Engineer: The target is TusB, a sulfurtransferase complex subunit from Gammaproteobacteria: MLHIVRHSPHNEPRLSSCLQVLVEDQGLLLIEDAVYALLPGSEARQQLSQLAPGIQLFALEPDLLARGLALDDLPAGVSSIDYQRMVDLCVSYDKVVSW

The starting design is an 80-residue minibinder: SEDEDENVDPSTPAGFERHARLVARIMRMVNRMVENRDSADLDEVRRLLRRYRRYLARLRDEVFRIILRLIIYMLEQLLQ

This is the structural model for those sequences.
């Protein structure tokens, strides 16, 4: 299963709710304002670093760049992906949900 | 045909797969247009925008709506 989160973690529960149900062999894709979870020093970034190692983490590169987040400052284990890779990723999982 | 794929029920496994193959093919085409933007046929871009906005208007699956909005955004950037 692939989970997509679009909303900023600031005063918004959707990312936190998603993290509570994530299990091994699942993926999490951050798009739009949800990429703010990757800001250095943020509480959300700390929560992401504590996820089980079998969970795959992705962030959409165009959304990172549009918000001024450096690609080389991403946490270990987070893959930045382009638009084509996002579509291919959604096809590769047996189920995709948006929060 | 692409028109038939747009109308299948995406909540079924077979319908989901048909929509997924369609949007992947569209994304590859739009990526090539963006890569060759100096050669872009702007009348074709406008025709594709009208077509894909109609597809979006009928599409109820949230995942495919997210992907299709990205495709439309990429086409809109070619007109600027």
């Amino acid at each position: 299963m692939l989970h997509i989160v679009r909303h900023s973690p600031h005063n918004e529960p959707r990312l936190s709710s998603c993290l509570q149900v994530l299990v091994e062999d699942q993926g999490l894709l951050l798009i739009e304002d949800a990429v703010y979870a990757l800001l250095p020093g943020s509480e959300a970034r700390q929560q992401l670093s504590q996820l089980a190692p079998g969970i795959q983490l992705f962030a959409l590169e165009p959304d990172l760049l549009a918000r001024g987040l450096a690609l080389d400052d991403l946490p270990a284990g987070v893959s930045s992906i382009d638009y084509q890779r996002m579509v291919d990723l959604c096809v590769s999982y047996d189920k995709v949900v948006s929060w | 045909s692409e028109d038939e794929d747009e109308n299948v029920d995406p909540s079924t496994p077979a319908g989901f797969e048909r929509h997924a193959r369609l949007v992947a093919r569209i994304m590859r085409m739009v990526n090539r247009m963006v890569e060759n933007r100096d050669s872009a046929d702007l009348d074709e871009v406008r025709r594709l925008l009208r077509r894909y906005r109609r597809y979006l208007a009928r599409l109820r699956d949230e995942v495919f709506r997210i992907i299709l909005r990205l495709i439309i955004y990429m086409l809109e950037q070619l007109l600027q």

How does it sit?

Analyst: Every structure and effect here is computed from a modelled interface, not measured. On binder helix 2, Met27 rests against target Tyr83, Gln84 and Val87, while Asn31 and the Arg28 backbone hydrogen-bond to target Gln84. On helix 4, Val63 meets target Val96, Ile67 meets target Cys90, and Leu70 and Met74 share target Tyr83. Binder Glu62, Ile66 and Arg69 surround target Arg6.

Engineer: What does the binder mutation Ile66Phe do?

Analyst: It ranks worse than the start. Isoleucine lies against target Arg6, whereas the variant cannot be placed reliably. The rigid ring may not fit there.

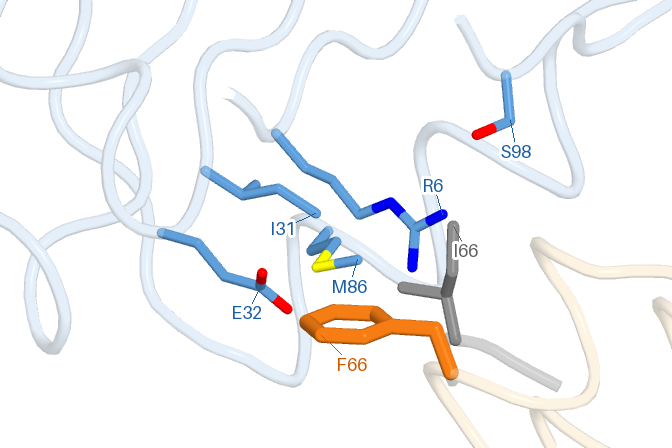
Ile66Phe, with the old side chain gray and the new orange, near target Arg6, Ile31 and Glu32 in blue. Here and below, any dashes link polar atoms that lie close in one sampled model; the text goes by what most predictions agree on, which may be fewer bonds.

Engineer: And Ala20Ser, on helix 2?

Analyst: The ranking is about level, so the start remains the incumbent. Alanine grazes target Val91, and serine makes fuller contact without apparent benefit.

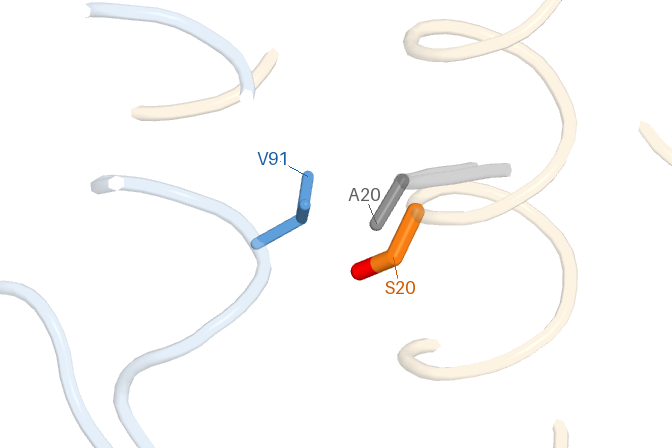
Ala20Ser beside target Val91.

Engineer: How does Met74Phe fare?

Analyst: Predicted affinity falls. Methionine leans on target Tyr83, and with phenylalanine the binding mode is uncertain. A flexible chain may follow that ring more easily.

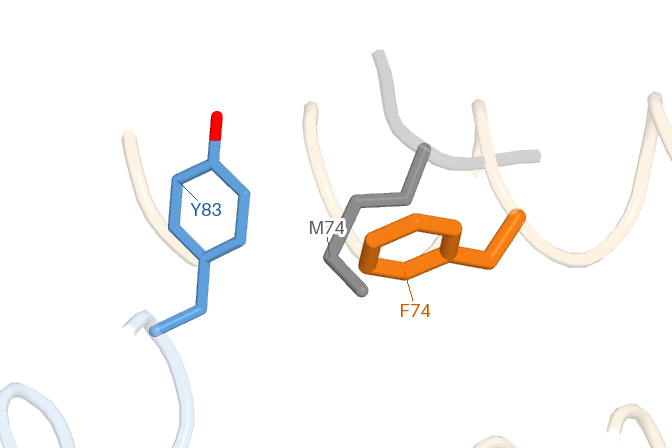
Met74Phe beside target Tyr83.

Engineer: What about Met27Tyr?

Analyst: It is computed to be unfavorable. Methionine fits among target Tyr83, Gln84 and Val87. Tyrosine may be too broad, though there is no dependable structure to confirm that.

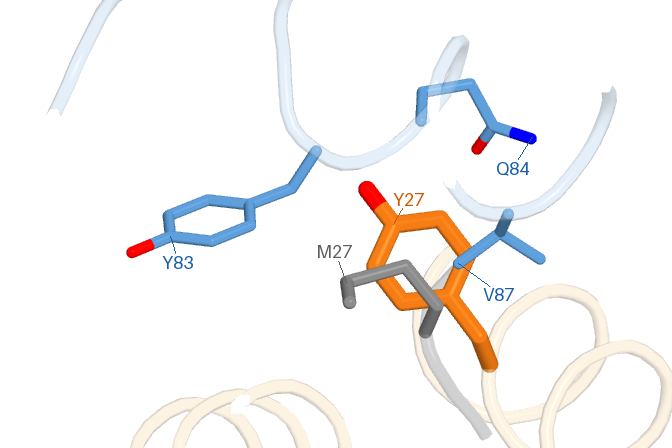
Met27Tyr among target Tyr83, Gln84 and Val87.

Engineer: And Ile67Tyr?

Analyst: That variant ranks lower. Isoleucine touches target Cys90, while tyrosine leaves the docking unresolved. This nonpolar patch probably has trouble housing a large ring with a hydroxyl.

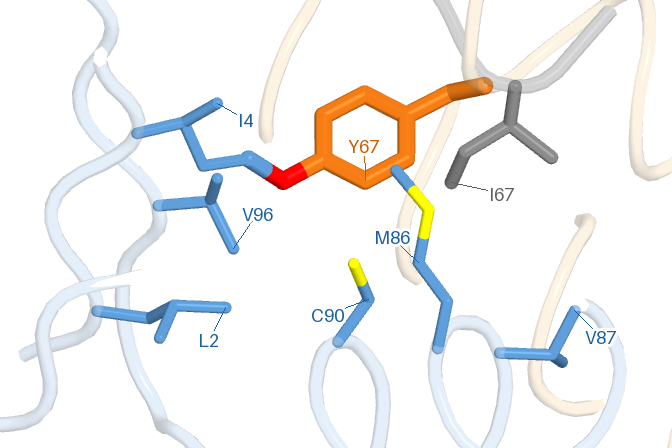
Ile67Tyr near target Met86, Val87 and Cys90.

Engineer: What happens with Ala24Phe, on helix 2?

Analyst: It is predicted to bind worse. Alanine only brushes target Gln84 and Val87, but light contact need not mean spare room. The variant has no trustworthy placement, so crowding is an inference.

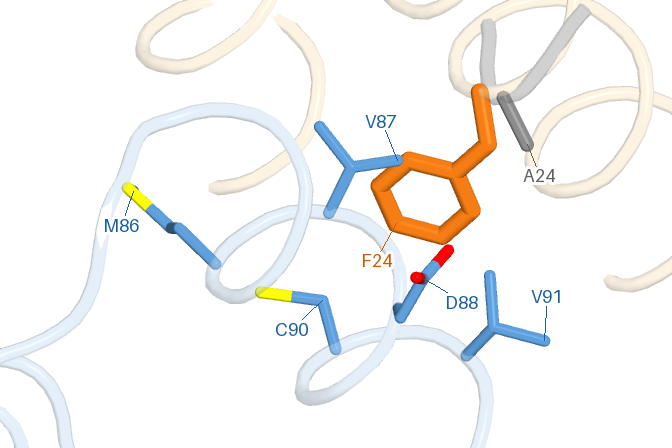
Ala24Phe laid onto the earlier design's pose, near target Val87, Asp88 and Val91.

Engineer: And Glu62Leu?

Analyst: It ranks worse. Leucine cannot form glutamate's salt bridge with target Arg6, and the complex becomes uncertain. A nonpolar group may be poorly suited to these charged surroundings.

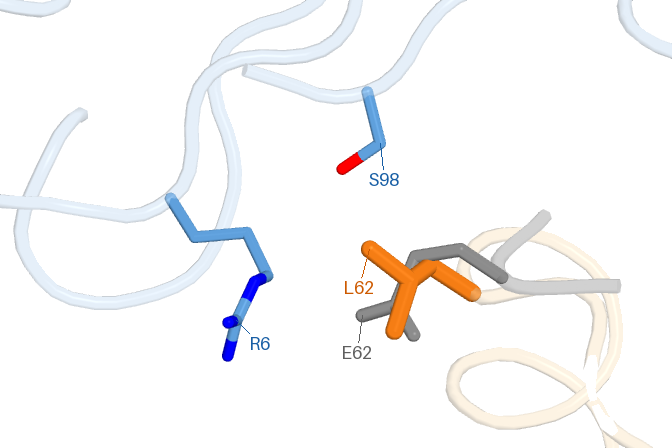
Glu62Leu near target Arg6 and Ser98.

Engineer: How about Val63Ser?

Analyst: Predicted affinity falls, and the start is still the incumbent. Valine makes hydrophobic contact with target Val96. Small, polar serine presumably covers that surface less well, although its position is unresolved.

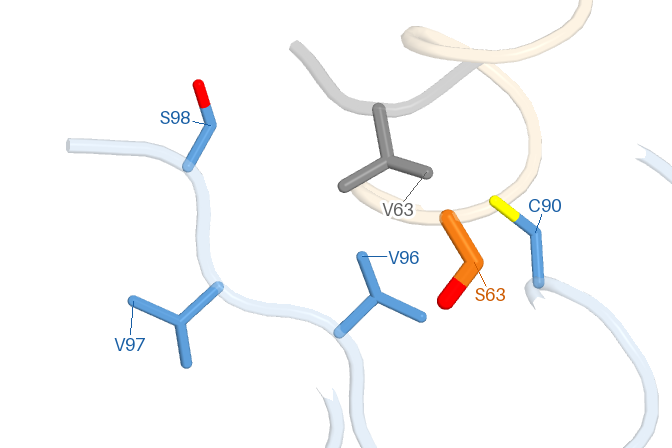
Val63Ser near target Cys90, Val96 and Ser98.

Engineer: What does Leu70Arg do?

Analyst: It ranks better and becomes the incumbent. Leucine touches target Tyr83 and Met86, while arginine keeps only Tyr83, so contacts alone don't explain the gain. Perhaps the site suits a chain that lies along the ring and offers a polar tip to water.

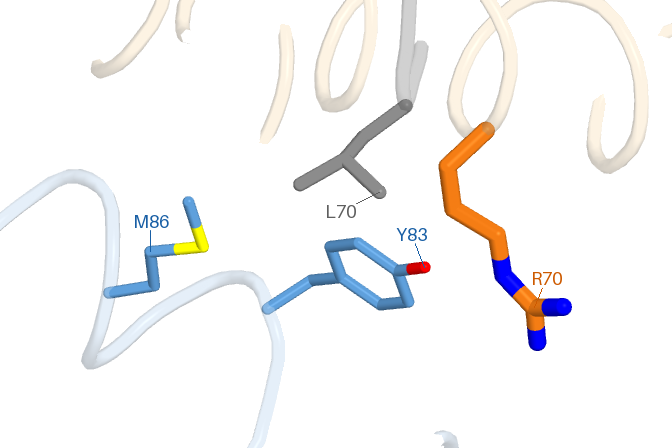
Leu70Arg beside target Tyr83 and Met86.

Engineer: On that background, what about Phe16Tyr in helix 2?

Analyst: Predicted binding is essentially unchanged, so phenylalanine stays. Both rings rest on target Val96, and the hydroxyl gains no evident partner.

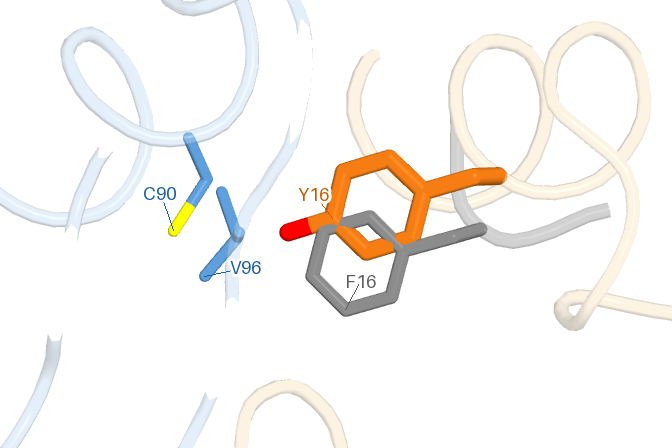
Phe16Tyr near target Cys90 and Val96.

Engineer: And Glu62Arg?

Analyst: It ranks about the same, and glutamate stays. The salt bridge gives way to arginine lying against target Arg6, despite their like charges. Taken with the leucine variant, this suggests polarity matters more here than the sign of the charge.

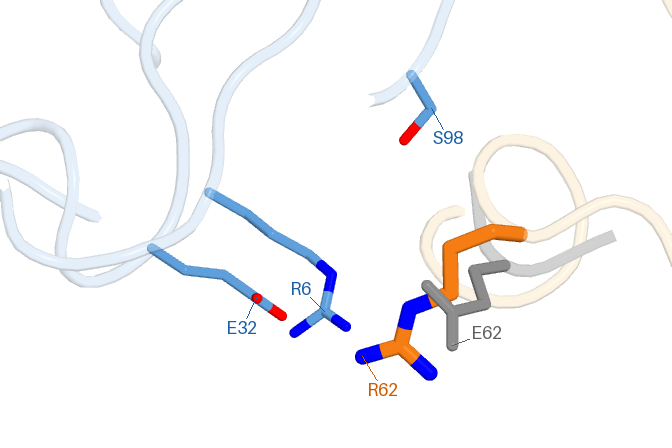
Glu62Arg near target Arg6, Glu32 and Ser98.

Engineer: How does Val23Leu, on helix 2, fare?

Analyst: It ranks far higher and is carried forward. Valine sits against target Val87, yet leucine hardly reaches it, and binder Glu62 loses its salt bridge to target Arg6. These contacts don't account for the gain. Leucine might adjust how the binder's helices settle together.

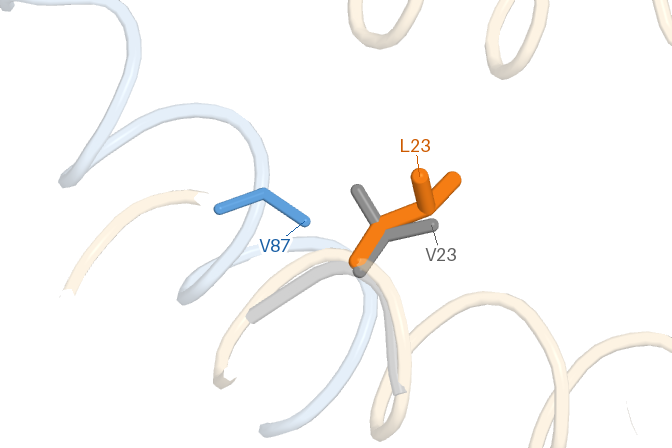
Val23Leu beside target Val87.

Engineer: What about Phe16Arg/Arg70Tyr?

Analyst: The pair is computed to be unfavorable and is dropped. Position 16 still touches target Val96, and position 70 still touches target Tyr83. Putting a charge against valine could be costly, as could losing the flexible arginine, but the effects cannot be separated.

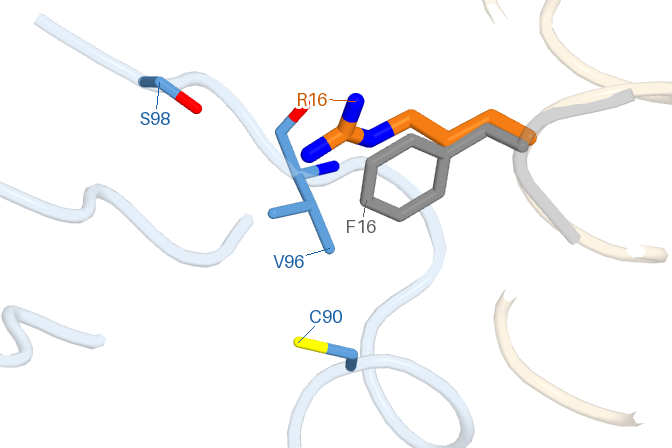
Phe16Arg near target Cys90, Val96 and Ser98.

Engineer: And Arg21Ile/Ala24Glu, both on helix 2?

Analyst: This variant ranks lower than the incumbent. Isoleucine keeps arginine's contact with target Val91. Glutamate keeps alanine's contact with target Val87 and adds Val91, while binder Arg28 gains packing against target Gln84. However, the glutamate approaches target Asp88. Repulsion may outweigh the added contact, though neither mutation is isolated.

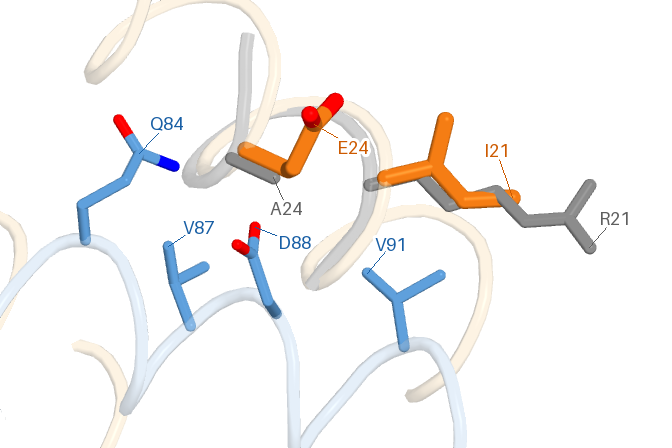
Arg21Ile/Ala24Glu near target Gln84, Val87, Asp88 and Val91.

Engineer: What does Glu17Lys/Val63Ile do?

Analyst: Predicted affinity rises, and both mutations are kept. On helix 2, Glu17 has no stable target partner, whereas lysine hydrogen-bonds to the backbone of target Cys90, Val91 and Tyr93. Carbonyls near a helix end generally welcome a positive group. Binder Val63 now touches target Ile4, and isoleucine extends that contact to Ser98. Either mutation, or both, could be responsible.

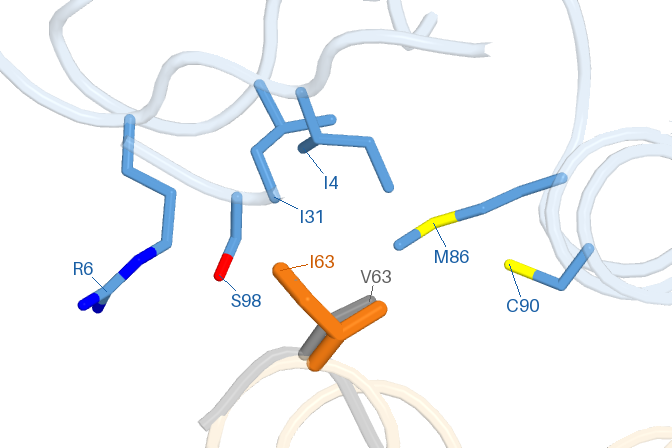
Val63Ile near target Ile4, Cys90 and Ser98.

Engineer: And Arg70Gln?

Analyst: The ranking holds about steady, so arginine remains. Both side chains lie against target Tyr83, suggesting that a flexible polar residue serves without a positive charge.

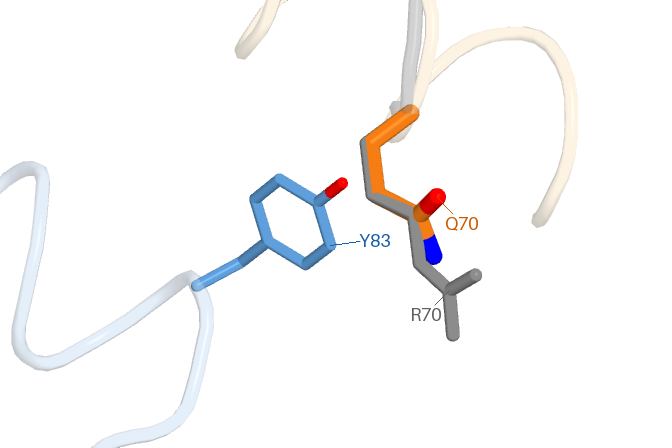
Arg70Gln beside target Tyr83.

Engineer: Which design ranks best overall?

Analyst: The one carrying Glu17Lys/Val23Leu/Val63Ile/Leu70Arg, which ranks far better than the start and has a confidently predicted interface: SEDEDENVDPSTPAGFKRHARLLARIMRMVNRMVENRDSADLDEVRRLLRRYRRYLARLRDEIFRIILRRIIYMLEQLLQ

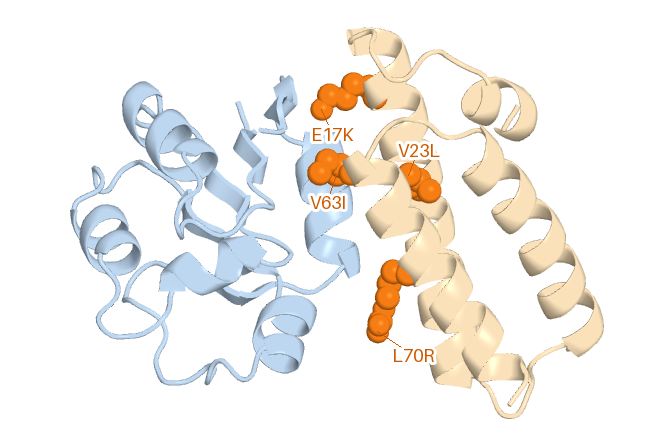
The final complex, with the target pale blue, the binder pale orange and side chains that differ from the start as orange spheres.

Engineer: What does TusB want from a binder?

Analyst: The predictions favor close coverage of the target helix from Tyr83 to Val91 by binder Ala20, Arg21, Ala24, Met27 and Ile67, with small residues at 20 and 24. Binder Phe16 and Ile63 supply aromatic and branched hydrophobic contacts to the target's strands. Around these, binder Lys17 bonds to the target backbone, Asn31 and Arg28 engage target Gln84, and Arg28 pairs with target Asp88.

They also favor leucine at binder position 23, for reasons the contacts leave open, and flexible polar side chains at 62 and 70. They argue against the aromatic replacements at 24, 27, 66, 67 and 74, leucine at 62, serine at 63 and, less certainly, an acid beside target Asp88.